The target is deoxynucleoside monophosphate kinase.

Target sequence: MSDRLIIGLAGYARSGKNEAAEALVQYGWRQAAFADKLKDFLYALDPLIPGHWGAGNLRLRKLVDSAGWDYAKVTYPEVRALLQRAGTEAGRKVLGENVWVDALFREHADAPALVITDVRFPNEARAVSEQGGVLIRVERPGTGPARDRAGRVHESEVALDGWAYDHTLVNDGSVRDLHLKLYGVADLVQLSQV

Starting nanobody, numbered sequentially along the chain: EVQLVESGGGVVQPGGSLRLSCAASGSPFRGYAMAWYRQAPGKQRELVALITRDNDTYSADSVKGRFTISRVNAKDTVYLQMNSLRPEDTALYYCYMDTDDGDDDFQYWGQGTLVTVSS

Folding the sequences together gives this model.
């Protein structure tokens, strides 16, 4: 019998998923993302990153330790390219669609309460359900799927449209309103563990 | 749809100051990295300043000490304060927002605001 609490959050970019997860973290839930395992993989691999404007090459680990992932991704195009290639081309296509999913659940196997902030694909949603977790969609009214500069919508934005979510939270108010809605769902999830 | 709209560009004399603003519409930018880039005629677009999701700031060496990035999340607005402007700062300045979604992130660009520094 599992006494483990798992919530997966889905929704379009900027729907407020990370804001919602903050409510649970305040209650001692562990926050995780499937993307964290990809970043951990590249951090351990520690590839050499081409410098720019006459700077020499540098190691990814040193760059991330000194300036963080945001700086690394924005200022070094190869970092973004590595994340994209390692995540999909090497990871999902060579090692299997669940490579990052399995890594996340292995790392957090003993977490009593886990919130996952980046459920984007059917295999991820299915994995949350197979772990006995609850899948929640966070919606912000007036927000559609994110588009790139060419107006294209990436599959990750729409792959879960029409999915049978356990709950949908409408993020149409303050951050506190969103937190209160999520507390209500988390109470229901905890009670269902009888 | 997310739109980034820059404002505050114009013509200024060397040594002068301008403050650029970038407002997000359609979605808040709270929790994302924001940046300013510029592109001078005949040159490649270059990073000018970056503010991370944790509000750490970075500036390109060419503008360090002269330009400061900041943001006000309650207004979904990022700013670039440009002081001691030089003719070589003349460029089209672009606002940039980067989502952190692992291997499927999105990069959003504004349409740009022109800054001309001329005597």
């Amino acid at each position: 019998m599992s006494d483990r609490l798992i919530i997966g959050l889905a929704g379009y970019a900027r729907s407020g998923k990370n804001e919602a997860a903050e409510a649970l973290v305040q209650y001692g839930w562990r926050q995780a993302a499937f993307a964290d395992k990809l970043k951990d993989f590249l951090y351990a691999l520690d590839p050499l990153i081409p410098g720019h404007w006459g700077a020499g090459n540098l190691r990814l680990r040193k760059l991330v330790d000194s300036a963080g992932w945001d700086y690394a991704k924005v200022t070094y195009p190869e970092v973004r390219a590595l994340l994209q290639r390692a995540g999909t081309e090497a990871g999902r296509k060579v090692l299997g669609e669940n490579v990052w999913v399995d890594a996340l659940f292995r790392e957090h196997a003993d977490a009593p309460a886990l919130v996952i902030t980046d459920v984007r694909f059917p295999n991820e949603a299915r994995a949350v359900s197979e772990q006995g977790g609850v899948l929640i969609r966070v919606e912000r009214p007036g927000t559609g799927p994110a588009r790139d500069r060419a107006g294209r919508v990436h599959e990750s934005e729409v792959a879960l449209d029409g999915w049978a979510y356990d709950h949908t939270l409408v993020n149409d108010g303050s951050v506190r309103d969103l937190h209160l809605k999520l507390y209500g769902v988390a109470d229901l999830v905890q009670l269902s563990q009888v | 749809e997310v739109q980034l709209v820059e404002s505050g560009g114009g013509v200024v004399q060397p040594g002068g100051s301008l403050r650029l603003s970038c407002a997000a519409s359609g979605s808040p930018f709270r929790g994302y990295a924001m940046a300013w880039y510029r592109q001078a005629p005949g040159k490649q677009r270059e990073l000018v300043a970056l503010i991370t999701r944790d509000n750490d700031t970075y500036s390109a060496d060419s503008v360090k000490g002269r330009f400061t990035i900041s943001r006000v999340n309650a207004k979904d607005t990022v700013y670039l304060q440009m002081n001691s402007l030089r003719p070589e700062d003349t460029a089209l300045y672009y606002c940039y927002m980067d989502t952190d979604d692992g291997d499927d992130d999105f990069q959003y660009w504004g349409q740009g605001t022109l800054v001309t520094v001329s005597s």

All structures and binding effects here are predictions from modelled interfaces, not measurements.

Is Met97Gln+Asp100Asn predicted to strengthen binding? In the binder's CDR3, Met97 only grazes the target's Arg14, while Asp100 forms salt bridges with target Lys39 and Lys73 but lies near target Asp70. Yes, predicted binding improves, and this variant becomes the baseline. Gln97 hydrogen-bonds to Arg14, and Asn100 just brushes Lys73. The new bond or relief from repulsion by Asp70 may outweigh the lost salt bridges, but neither edit can be credited separately.

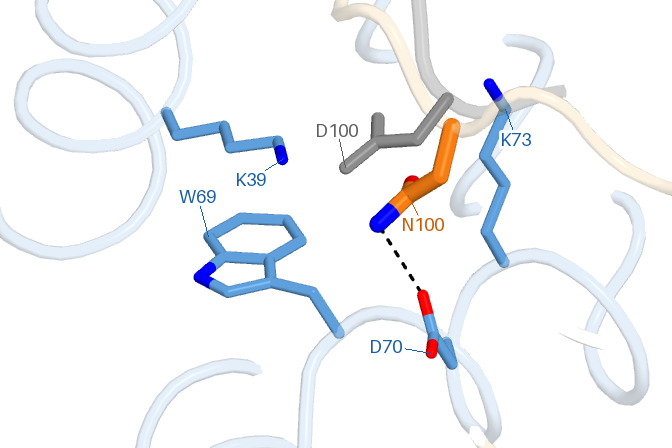
Asp100Asn, with the old side chain in gray, the new one in orange, and target Lys39, Trp69, Asp70 and Lys73 in blue. Only one of the repeated predictions is pictured each time, with dashes for its possible hydrogen bonds; the text goes by what most predictions agree on, which may be fewer bonds.

Is the Gly31Asn variant predicted to bind less well than the baseline? Gly31, in the binder's CDR1, makes no consistent contact with the target. No, it is predicted to bind better, and the edit joins the baseline. Asn31 rests against target Asn18 and Glu19 and hydrogen-bonds to Glu19 and Glu22. An amide can donate hydrogen bonds to this acidic helix surface, which probably gives an idle position something useful to do.

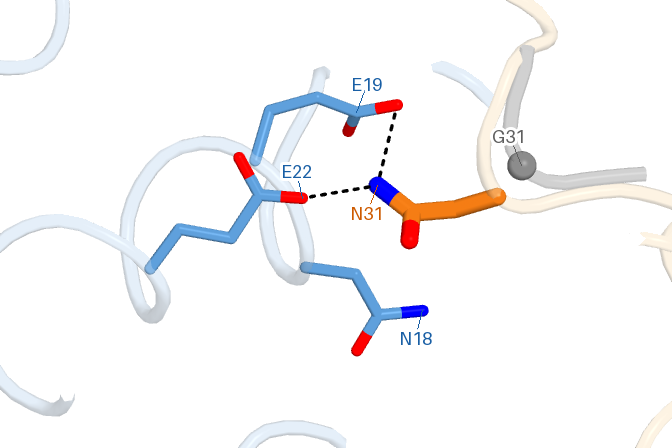
Gly31Asn beside target Asn18, Glu19 and Glu22.

Would dropping Asp104His from the panel mean missing a predicted gain in binding? The binder's Asp104, in CDR3, makes a salt bridge with target Arg120 and a backbone hydrogen bond to target Gln84. No, predicted binding declines sharply, so the baseline stays. His104 leans on target His154 and reaches Arg120 through a backbone hydrogen bond. A mostly neutral ring cannot replace the charge pairing, which likely explains the loss.

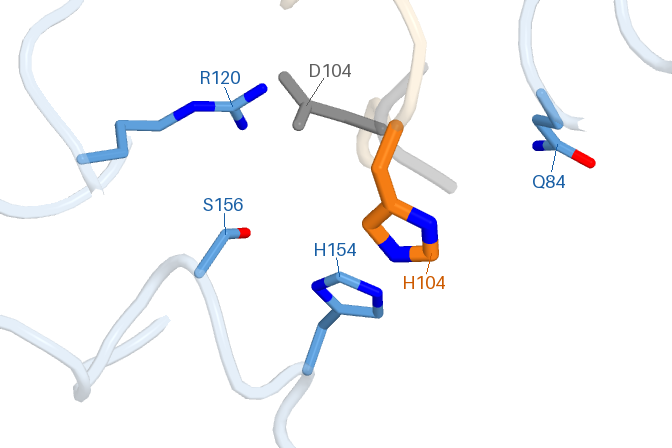
Asp104His among target Gln84, Arg120, His154 and Ser156.

Is Pro28Phe+Tyr58His expected to strengthen binding? The binder's Pro28, in CDR1, lies against target Glu19 and Arg140, and its Tyr58, in CDR2, against target Tyr71. No, the pair is predicted to weaken it and is not kept. Phe28 retains its neighbours and adds target Val175, while His58 still meets Tyr71. These contacts offer no clear explanation, and this variant alone cannot show which edit is responsible.

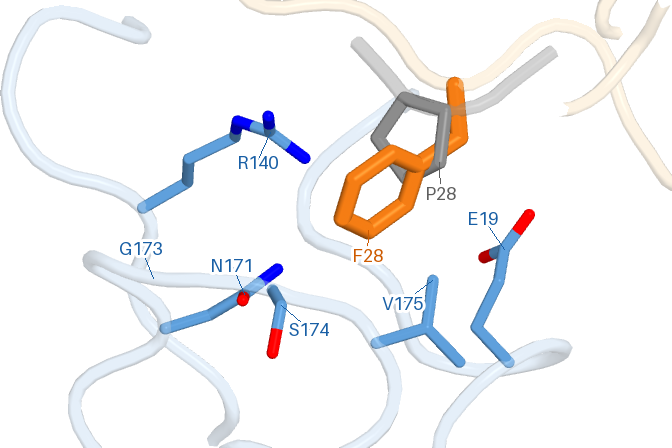
Pro28Phe with nearby target residues, including Glu19, Arg140 and Val175.

Would the Asp105Lys variant be expected to bind less well than the baseline? Asp105, in the binder's CDR3, sits against target Gln84. Yes, it is predicted to bind far less well and is set aside. Lys105 contacts target His154 instead. The edit puts a positive charge into an acidic loop that faces several target arginines and lysines, so a poorer charge match is a plausible cause.

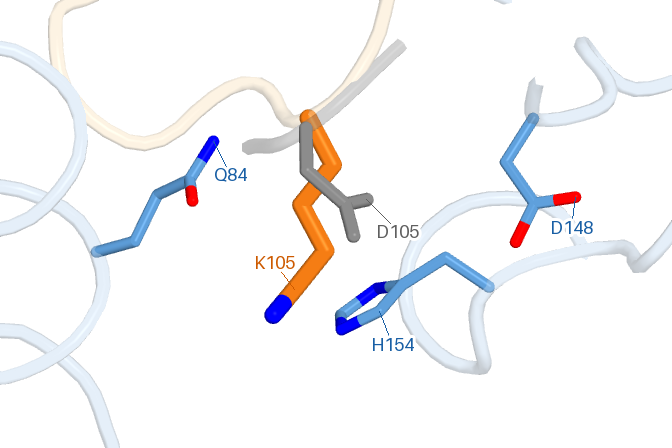
Asp105Lys near target Gln84, Asp148 and His154.

Would passing over Asp105Pro mean missing a variant predicted to bind better? This edit replaces the same binder aspartate, next to target Gln84, with an uncharged ring. No, predicted binding falls, though less steeply than with lysine, and Asp105 stays. Pro105 also trades Gln84 for target His154. Together, the two variants suggest that removing the negative charge is costly and reversing it costlier, although proline may also constrain the loop.

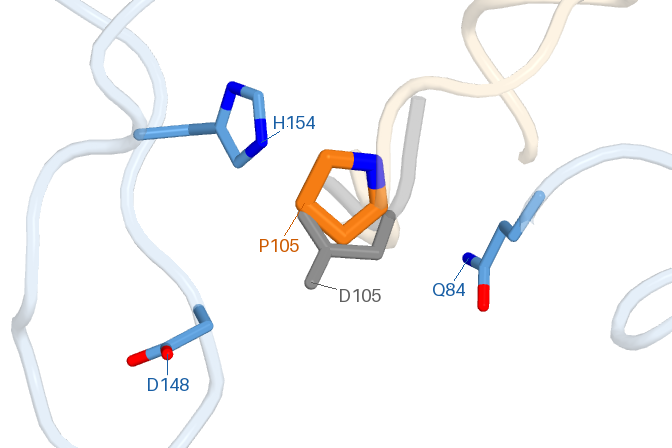
Asp105Pro near target Gln84, Asp148 and His154.

Is Pro28Phe on its own predicted to strengthen binding? The binder's proline touches target Glu19 and Arg140. No, its computed effect is about neutral, and the baseline is unchanged. Phe28 keeps both contacts and again reaches target Val175. There seems to be room for a larger ring but little reward for it, which points to Tyr58His as the likelier source of the earlier pair's decline.

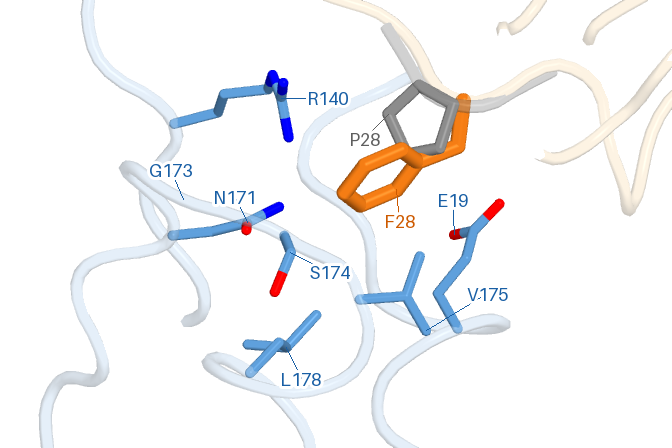
Pro28Phe with surrounding target residues, including Glu19, Arg140, Val175 and Leu178.

Is the Gly102Asp+Asp104His variant predicted to bind less well than the baseline? In the binder's CDR3, Gly102 lightly brushes target Ala35, Leu38 and Leu83, while Asp104 pairs with target Arg120 and bonds to Gln84 through its backbone. Yes, it is expected to bind far less well, and neither edit is kept. Asp102 gains salt bridges to target Lys39 and Lys73, and His104 hydrogen-bonds to target Gln84, Arg120 and Ser156. These bonds apparently cannot replace the salt bridge to Arg120. Since Asp104His alone already fares badly, the effect of Gly102Asp remains unclear.

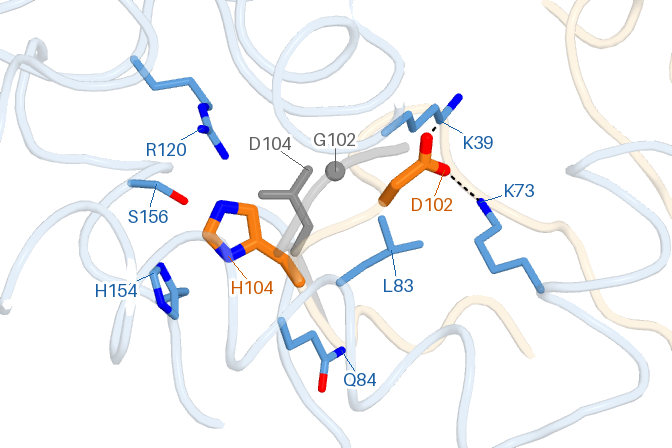
Gly102Asp+Asp104His with target residues including Lys39, Lys73, Gln84, Arg120, His154 and Ser156.

Would leaving out Tyr58His+Asp101Asn mean missing a computed gain in binding? The binder's Tyr58 rests on target Tyr71, and its Asp101, in CDR3, forms a salt bridge with target Lys39 while sitting close to target Asp36. No, predicted binding is about the same, so the baseline holds. His58 stays against Tyr71, and Asn101 hydrogen-bonds to Lys39. The amide keeps a link to the lysine without repelling Asp36, which may be a reasonable trade on a patch of mixed charge.

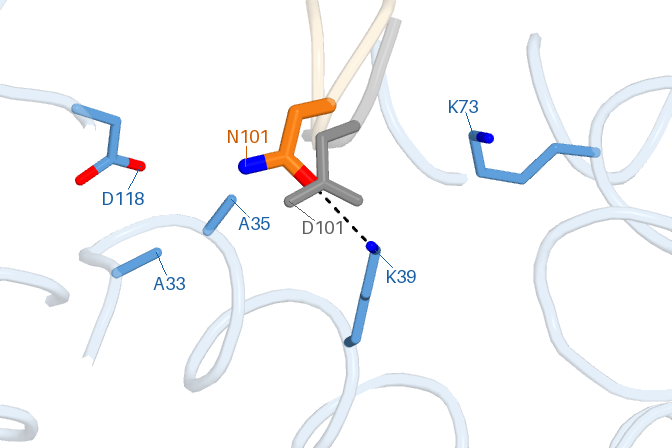
Asp101Asn with nearby target residues, including Ala35, Lys39 and Lys73.

Is Asp103Leu expected to strengthen binding? Asp103, in the binder's CDR3, nestles against target Gln84 and Gly87, hydrogen-bonds to the backbone and side chain of Thr88, and forms salt bridges with Arg92 and Arg120. No, it is predicted to weaken binding greatly, and the aspartate stays. Leu103 contacts target Ala35 and Leu38 instead, and the binder shifts on the target. Leucine has a similar shape but cannot make those polar bonds, so the edit likely removes an anchor.

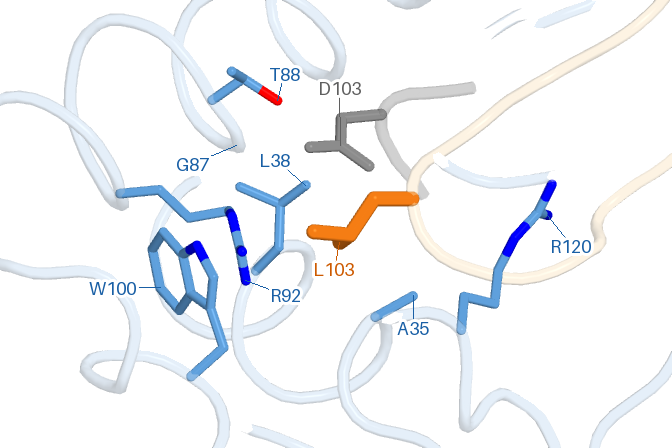
Asp103Leu with target residues including Ala35, Leu38, Thr88, Arg92 and Arg120.

Would a variant with Tyr58His alone be expected to bind less well than the baseline? The binder's tyrosine lies against target Tyr71. Yes, predicted binding is weaker, and Tyr58 is retained. His58 still touches Tyr71, but its smaller, more polar ring may be a poorer partner. This could account for the decline with Pro28Phe+Tyr58His. It also hints that Asp101Asn offsets the cost when paired with Tyr58His, though that edit is not tested alone.

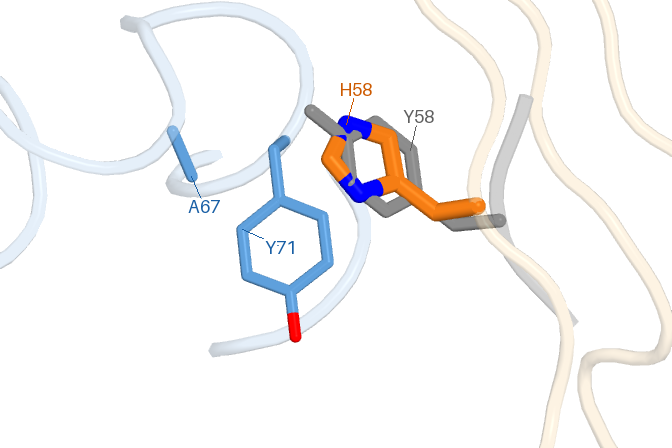
Tyr58His beside target Ala67 and Tyr71.

Would dropping Tyr58His+Thr99Leu mean missing a variant predicted to bind better? The binder's Tyr58 meets target Tyr71, and its Thr99, in CDR3, meets target Arg14. No, predicted binding drops steeply, and the baseline remains. His58 keeps its partner, and Leu99 touches target Ala13 as well as Arg14. The decline exceeds that of Tyr58His alone, so leucine probably adds a cost, perhaps by being too bulky and nonpolar beside the arginine.

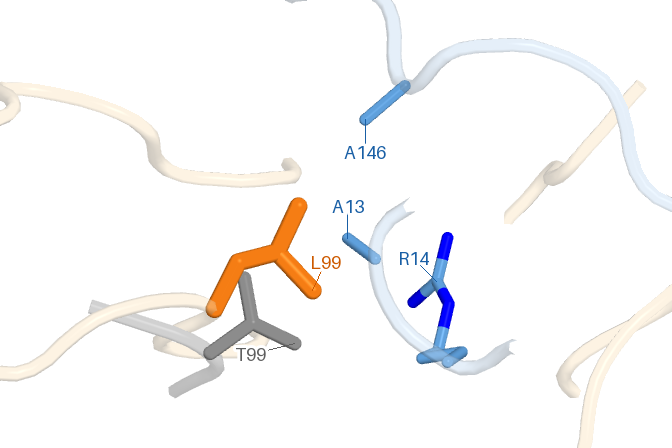
Thr99Leu near target Ala13, Arg14 and Ala146.

Is Ala33Ile predicted to strengthen binding? Ala33, in the binder's CDR1, sits against target Asp70. No, it is expected to weaken binding a great deal and is not adopted. Ile33 reaches target Val74 too, but the binder moves, and its Asn31 loses the hydrogen bond to target Glu19. The branched side chain seems too large for this spot, disturbing contacts elsewhere.

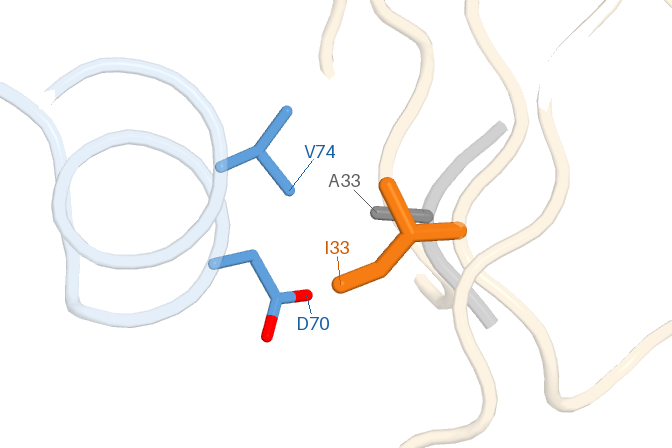
Ala33Ile beside target Asp70 and Val74.

Is the Tyr58Thr variant expected to bind less well than the baseline? Here the binder's ring against target Tyr71 gives way to a short, branched side chain. Yes, it is predicted to bind far less well, so tyrosine stays. Thr58 still touches Tyr71, but presumably covers less of it. With tyrosine ahead of histidine and threonine last, the position appears to reward a large aromatic surface.

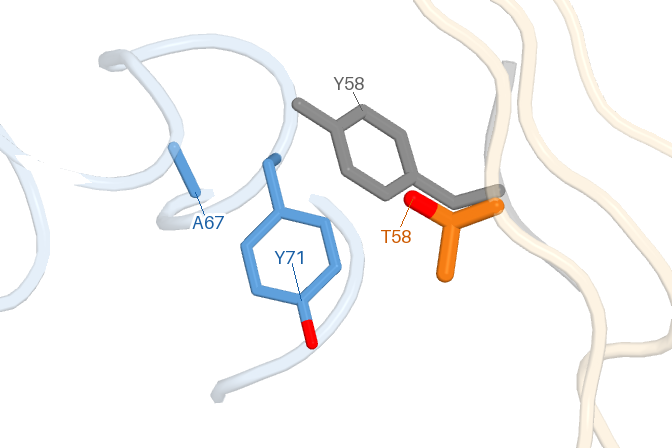
Tyr58Thr beside target Ala67 and Tyr71.

Would skipping Asn100Tyr mean missing a predicted gain in binding? In the current baseline, the binder's Asn100 makes a backbone hydrogen bond to target Lys73 and lies against target Arg80. No, predicted binding declines sharply, and the edit is left out. Tyr100 loses both interactions and only grazes Lys73, while binder Asn31 loses its bond to target Glu22. The large ring may keep CDR3 from settling as it does with asparagine.

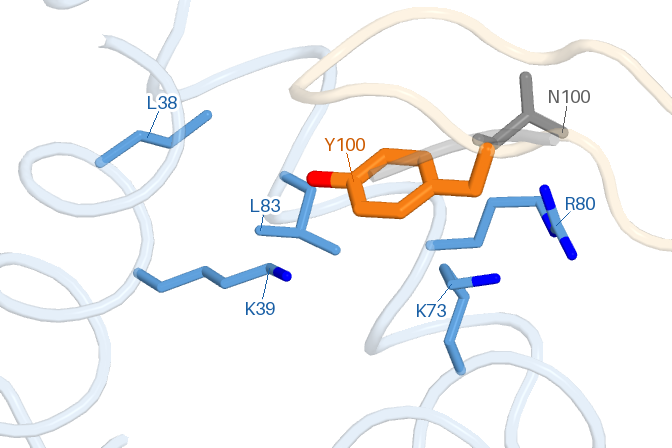
Asn100Tyr with target residues including Lys39, Lys73 and Arg80.

The best design overall carries Gly31Asn+Met97Gln+Asp100Asn. It is predicted to bind far better than the starting nanobody, and its interface is modelled with confidence.

Final sequence: EVQLVESGGGVVQPGGSLRLSCAASGSPFRNYAMAWYRQAPGKQRELVALITRDNDTYSADSVKGRFTISRVNAKDTVYLQMNSLRPEDTALYYCYQDTNDGDDDFQYWGQGTLVTVSS

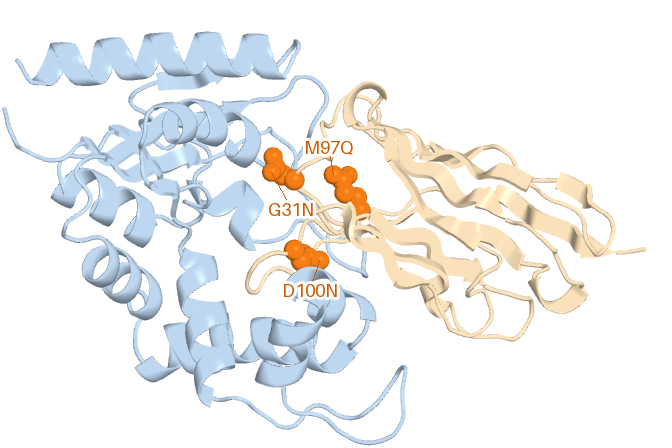
The final complex, with the target in pale blue, the binder in pale orange and the side chains that differ from the start as orange spheres.

The predictions favor an acidic stretch in the binder's CDR3. Asp103 pairs with target Arg92 and Arg120 and bonds to Thr88, Asp104 also pairs with Arg120, and Asp105 sits beside Gln84. Where the target offers acids or mixed charges, neutral amides appear to suit it: binder Asn31 against target Glu19 and Glu22, and binder Asn100 near target Lys73 and Arg80. Binder Gln97 adds a contact with target Arg14, though its benefit is seen only together with Asn100.

The predictions also favor a large aromatic ring at binder position 58, facing target Tyr71, and a small side chain at 33, facing target Asp70. Position 28 accepts either proline or phenylalanine. They argue against removing or reversing the charges at binder positions 103 to 105, shrinking Tyr58, or adding bulk at 33, 100 and probably 99, even when a larger side chain reaches more of the target.